# Designing a minibinder against a LysR family regulator

The starting design is an 81-residue helical minibinder that lays its first helix, the following loop and part of its second helix against a LysR family transcriptional regulator from Actinomycetes.

Target sequence: MELRYLEYFVAVAEERSFTRAAARLHVVQSAVSAAIKTLERELRIEILRRTSREVALTEAGEVLLPRARAIIGGVREAIDAVDGVRGVVGGRYGWG

Starting binder: SGKLQRLMDNFIDNFYYEGMSPEKAVKALEELMKEIEEEAKDDEEGKKKLKKLKKEAVKLAKKKYKKNPKTLKKVLKIINN

Modelled complex:
Amino acid sequence: MELRYLEYFVAVAEERSFTRAAARLHVVQSAVSAAIKTLERELRIEILRRTSREVALTEAGEVLLPRARAIIGGVREAIDAVDGVRGVVGGRYGWG
Amino acid sequence: SGKLQRLMDNFIDNFYYEGMSPEKAVKALEELMKEIEEEAKDDEEGKKKLKKLKKEAVKLAKKKYKKNPKTLKKVLKIINN
């Protein structure tokens, strides 16, 4: 499972559209569709469904969405924490 | 309008999603196209966007329904009517 699959899933869920998600992510629609198929295969359950009007979450998708957001946010927080150490080390120990 | 763009995006999405029978997909496309045409009928910019949408949709329909000529014929009729 790659972080990118969760990012694409969150974008589709928020946009309710593969097309709008792809535009937001700056990728082609087929890459988004393929990522969702791969994620559903790994989870062995559908997380999105097509209504007559738009893309919607299944029950599994509703469960996954807040967890996917937390994982993505946790990665960002980890990166920010490391950047904070680099700033303190550079500023405090470099030139005092 | 924002509604017209959302309907157009939803129409295109039908060519990137699996898990709907060809019969249900054709019905969804037909309903969406009727709404798109109604929403665009008094909007010259909307009509221009609809023309571009139809060109893209033809290409995507041919790709998706390559092995289903009966469904492809129905979808092309929806796009071009």

Nothing here has been assayed: the structures and all effects on binding are a model's predictions.

On the binder's first helix, D9 forms a salt bridge with target R20, N10 meets target R53, D13 hydrogen-bonds to target S17, F18 and T19, and Y16 rests on target Q29 and S30. In the loop, Y17 lies against target F18 and R50, and E18 pairs with target K37. On the second helix, A28 touches target S52 and E35 pairs with target R53.

Each variant makes one substitution in the template, the best design so far, and is compared with it.

## The second helix and the loop before it

What does L32K do to a second-helix leucine that only grazes target S52 and R53? The variant ranks far lower, and the model cannot place it reliably. Such light contacts explain little, but a positive charge near R53, or a disturbance of the binder's own core, could be responsible.

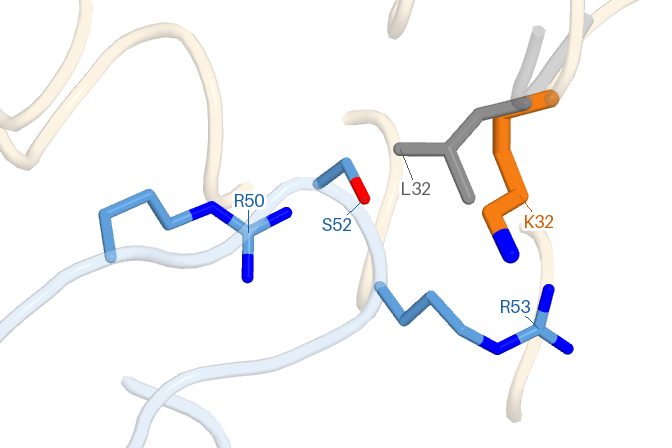
L32K beside target R50, S52 and R53, with the old side chain gray, the new one orange and target residues blue. The close-ups each come from a single predicted structure, whose polar contacts are dashed; the text counts only contacts that most of the models share.

Y17 in the loop rests on target F18 and R50, so what happens when Y17F removes its hydroxyl? This is expected to help, and the variant becomes the template. The ring now also reaches target L48 and R49, while binder N10 gains a hydrogen bond to target R20. A wholly nonpolar ring probably settles better among these greasy side chains and arginine stems.

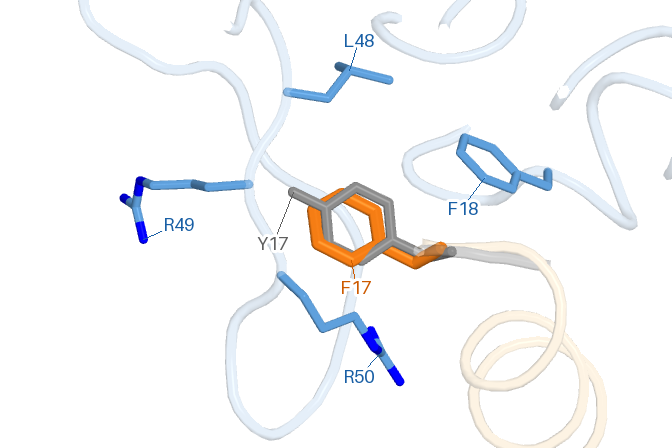
Y17F among target F18, L48, R49 and R50.

How does L32K fare with F17 in place, where the leucine brushes target R50, S52 and R53? It ranks lower. The lysine still skims S52 and R53, but binder N10 loses contacts with target R50 and R53, and binder A28 leaves target S52. The damage seems to spread to its neighbors.

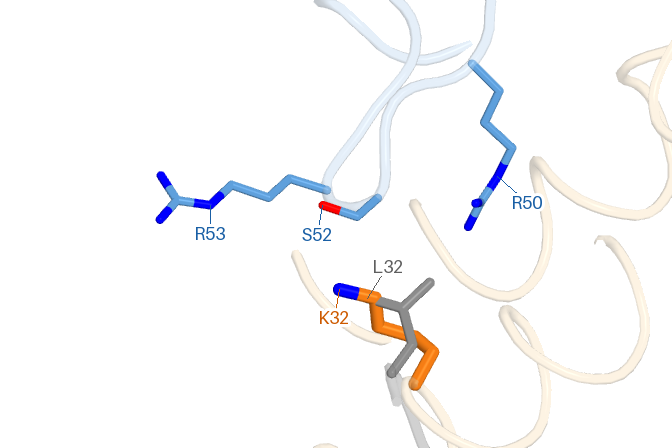
L32K near target R50, S52 and R53.

E35 forms a salt bridge with target R53; what follows when E35K reverses its charge? The calculation disfavors it. The lysine sits close to the arginine, so attraction has presumably turned into repulsion.

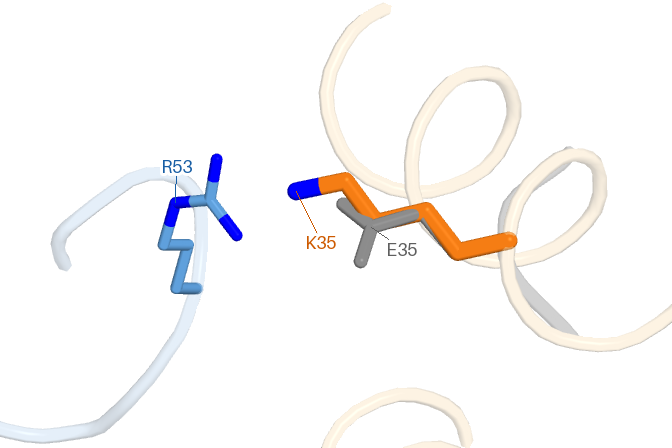
E35K and target R53.

## The third helix

What about the same reversal in E56K, where the glutamate has no lasting contact with the target? The ranking is essentially unchanged, and the template keeps E56. The lysine only grazes target Q29, suggesting that charge matters little this far out.

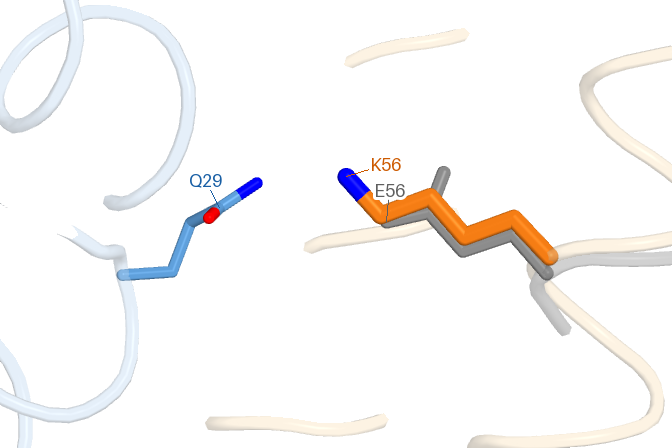
E56K and target Q29.

## The loop and the first helix

In the loop, M20 leans on target R50. How does the branched side chain of M20L compare? It is expected to hurt. Leucine only skims target R50 and T51, and although binder F17 gains contact with target V55, the backbone of binder N10 loses its hydrogen bond to R50. Methionine's longer, flexible chain may follow the arginine better.

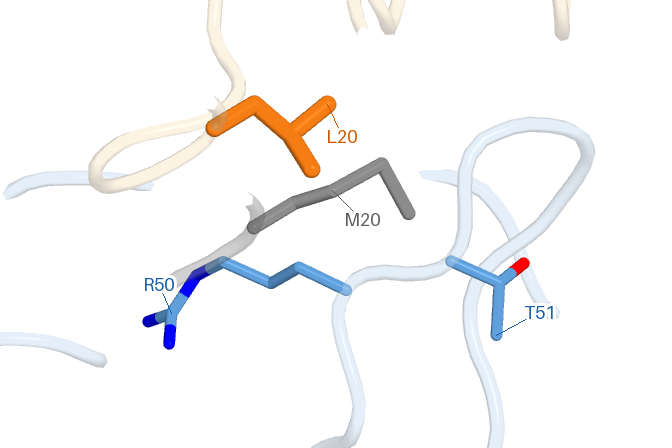
M20L beside target R50 and T51.

D13 hydrogen-bonds to target S17 and T19 and to the backbone of F18 and T19. What comes of putting a ring there with D13F? The calculation strongly disfavors it and finds no dependable binding arrangement. Aspartate is well suited to accepting hydrogen bonds at the start of a helix, as it appears to do here, whereas phenylalanine adds bulk and cannot make them.

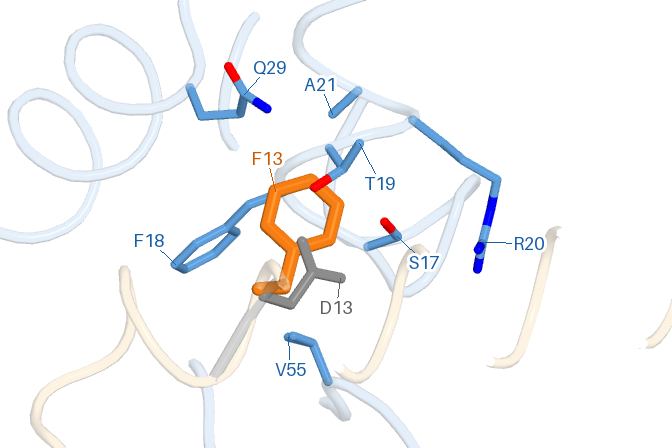
D13F laid onto the template's pose, with target S17, F18, T19, R20 and neighbors.

F17 contacts target F18, L48, R49 and R50, so what does F17D achieve by placing an acid near those arginines? It ranks far lower, with no well-defined complex. This patch apparently needs nonpolar surface more than an opposite charge.

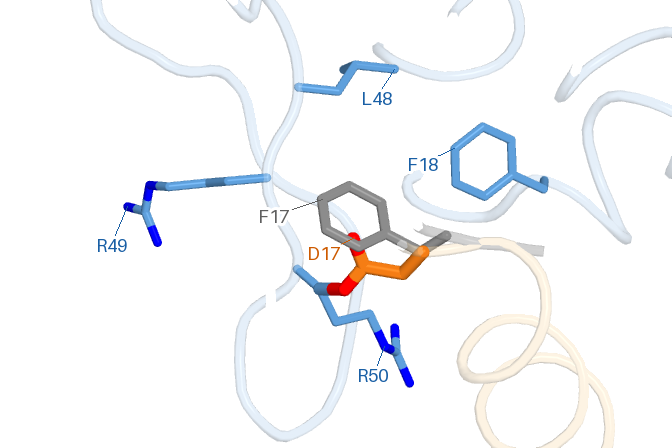
F17D with target F18, L48, R49 and R50.

N10 hydrogen-bonds to target R20, to the backbone of R53 and, through its own backbone, to R50, while touching R53 and E54. What is the effect of N10P? Proline is disfavored by the calculation. The backbone bond to R50 and contact with R53 survive, but the side-chain hydrogen bonds go. Their loss probably contributes, as may proline's strain on the helix.

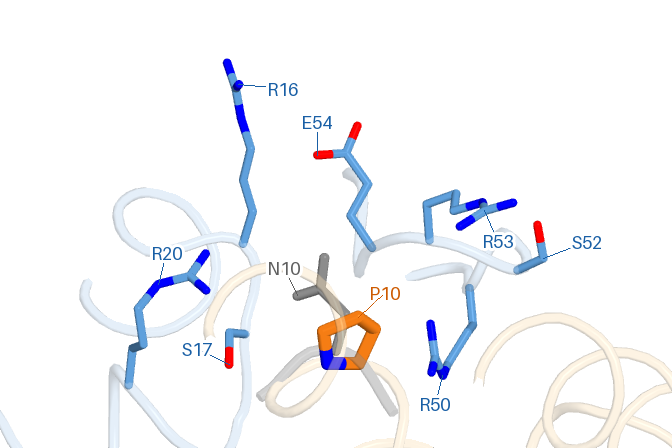
N10P among target R20, R50, R53, E54 and neighbors.

D13H brings a polar ring to the aspartate's hydrogen bonds with target S17, F18 and T19; how does that fare? It is expected to hurt badly, and the binder's placement becomes uncertain. Taken with phenylalanine, this suggests that the site needs compactness and negative charge, beyond polarity alone.

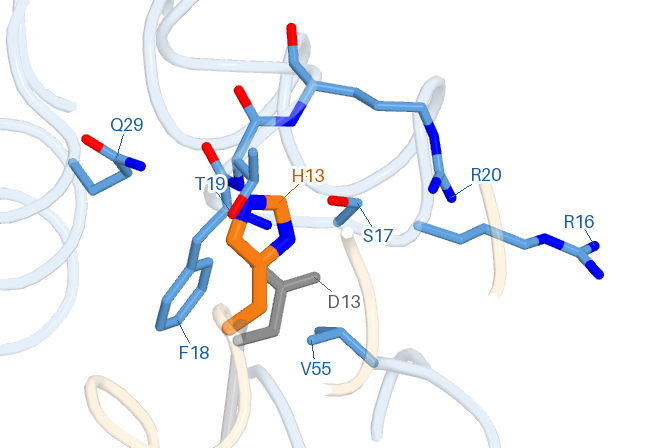
D13H overlaid on the template's pose, with target S17, F18, T19, R20 and neighbors.

## Contacts with target S52 and S30

A28, on the second helix, sits against target S52. What does the extra bulk of A28V do? The variant ranks lower. Valine still touches S52, but binder N10 loses its hydrogen bond to target R20, so a larger side chain may nudge the binder out of position.

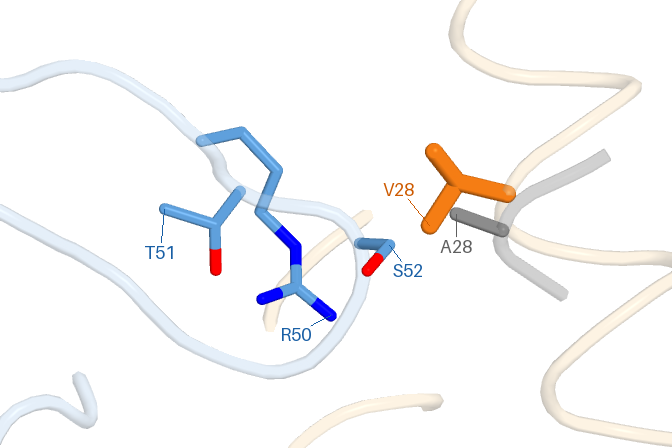
A28V beside target R50, T51 and S52.

Y16 lies across target F18, Q29 and S30, and its backbone hydrogen-bonds to S33. Where does Y16P leave the design? It ranks far lower, and no trustworthy pose emerges. Proline removes the broad aromatic surface and may also distort the end of the first helix.

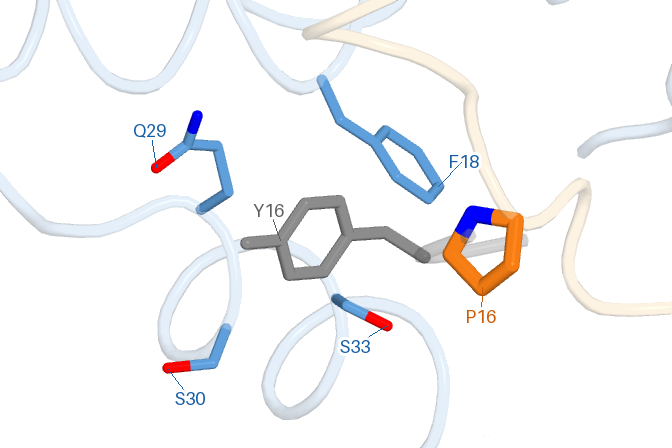
Y16P laid onto the template's pose, with target F18, Q29, S30 and S33.

And Y16T, which offers a hydroxyl and an ordinary backbone to the same target F18, Q29, S30 and S33? The calculation strongly disfavors it, again without a reliable pose. Both replacements lack the large ring, making that the likeliest shared cause.

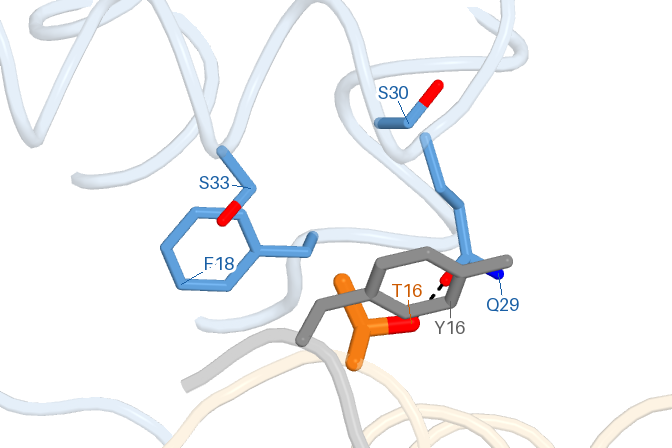
Y16T with target F18, Q29, S30 and S33.

## Around target R50

N10Q lengthens by one carbon the residue bonded to target R20, R50 and R53; what difference does that make? It is expected to hurt considerably. Glutamine keeps its contact with R53 and the bond to that backbone, but the bonds to R20 and R50 vanish, and binder D9 no longer rests on R20. The network seems to depend on asparagine's exact reach.

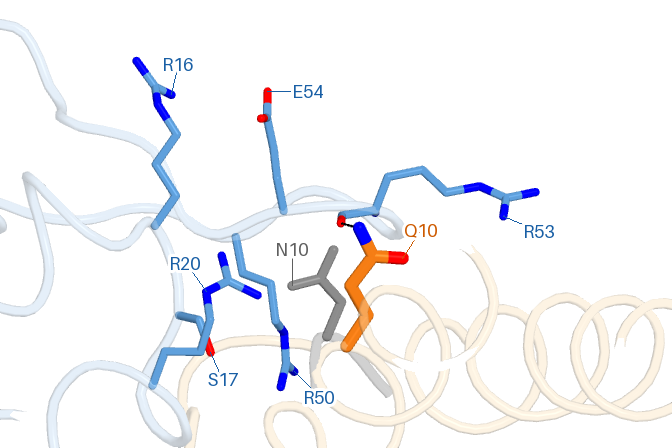
N10Q among target R20, R50, R53, E54 and neighbors.

N14, on the first helix, hydrogen-bonds to target R50. What happens when N14I makes it nonpolar? The calculation strongly favors this variant, and it becomes the template, carrying F17 and I14. Isoleucine lies against R50, while binder N10 gives up some contact with target R53. Covering the arginine's hydrocarbon stem is plausibly worth more than a hydrogen bond that water could also supply.

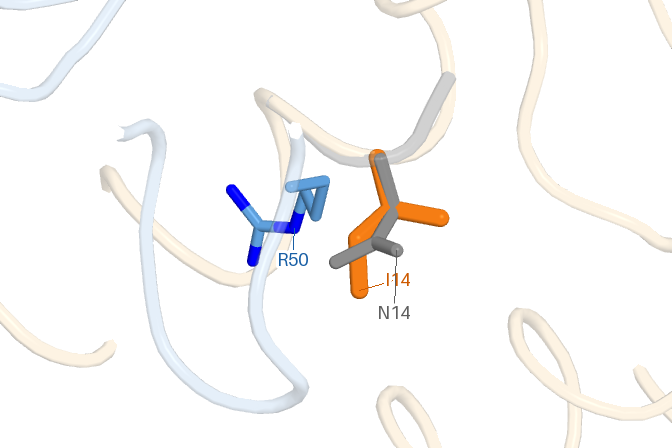
N14I against target R50.

With I14 present, what does A28F do where alanine touches target S52? It ranks lower. The ring reaches target R50, T51 and S52, but binder I14 loses its contact with R50. As with valine, added bulk seems to cost an interaction elsewhere.

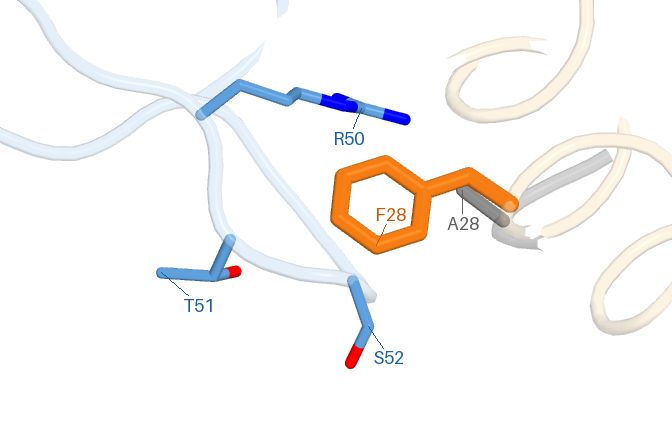
A28F beside target R50, T51 and S52.

M20 still rests on target R50; how does the shorter, polar side chain of M20N compare? It is expected to hurt a great deal. Asparagine keeps contact with R50, yet binder F17 leaves target L48 and binder A28 leaves target S52. Together with leucine, this hints that methionine's length and nonpolar character help seat the surrounding residues.

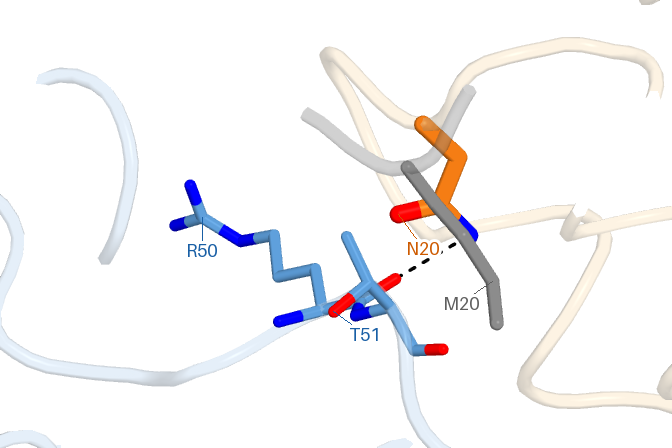
M20N beside target R50 and T51.

What does N10M make of the hydrogen bonds from N10 to target R20, R50 and R53? The variant ranks far lower. Methionine touches R53 and retains only the backbone bond to R50, while binder D9 loses its packing against target R20 and binder A28 leaves target S52. Like proline and glutamine, it apparently cannot reproduce asparagine's full network.

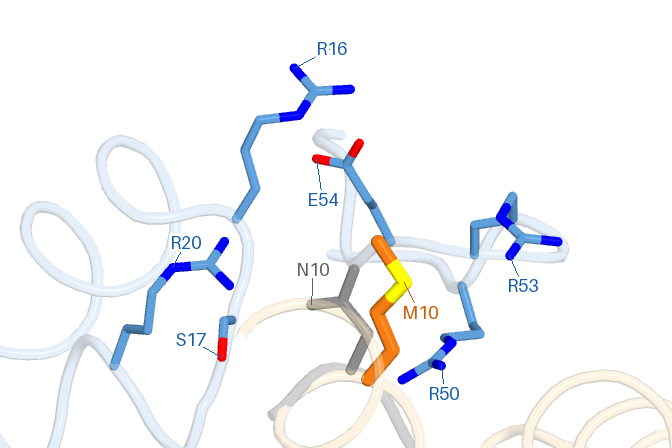
N10M among target R20, R50, R53, E54 and neighbors.

## What the target wants

The best design overall carries N14I and Y17F. It ranks far above the start, and its interface is predicted with confidence.

Its sequence: SGKLQRLMDNFIDIFYFEGMSPEKAVKALEELMKEIEEEAKDDEEGKKKLKKLKKEAVKLAKKKYKKNPKTLKKVLKIINN

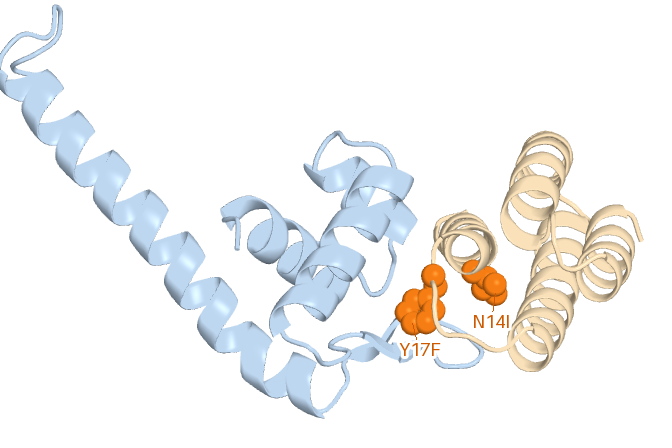
The whole final complex, with the target pale blue, the binder pale orange and the side chains that differ from the start as orange spheres.

The predictions favor short polar side chains at two binder positions: D13 for target S17, F18 and T19, and N10 for target R20 and R53. Beside them, they favor nonpolar cover for target R50 from I14, F17 and M20, with F17 also reaching target F18 and L48, and the broad ring of Y16 over target F18, Q29 and S30. An acid at binder position 35 suits target R53; binder D9 and E18 also pair with target R20 and K37, though neither is varied here.

The calculations argue against rings at binder position 13, replacing N10 or M20, shrinking Y16, an acid at 17, extra bulk at 28, and lysine at 32 or 35. Although this target face is rich in arginine, it is predicted to want more than negative charge: precisely placed hydrogen bonds next to a close-fitting nonpolar patch.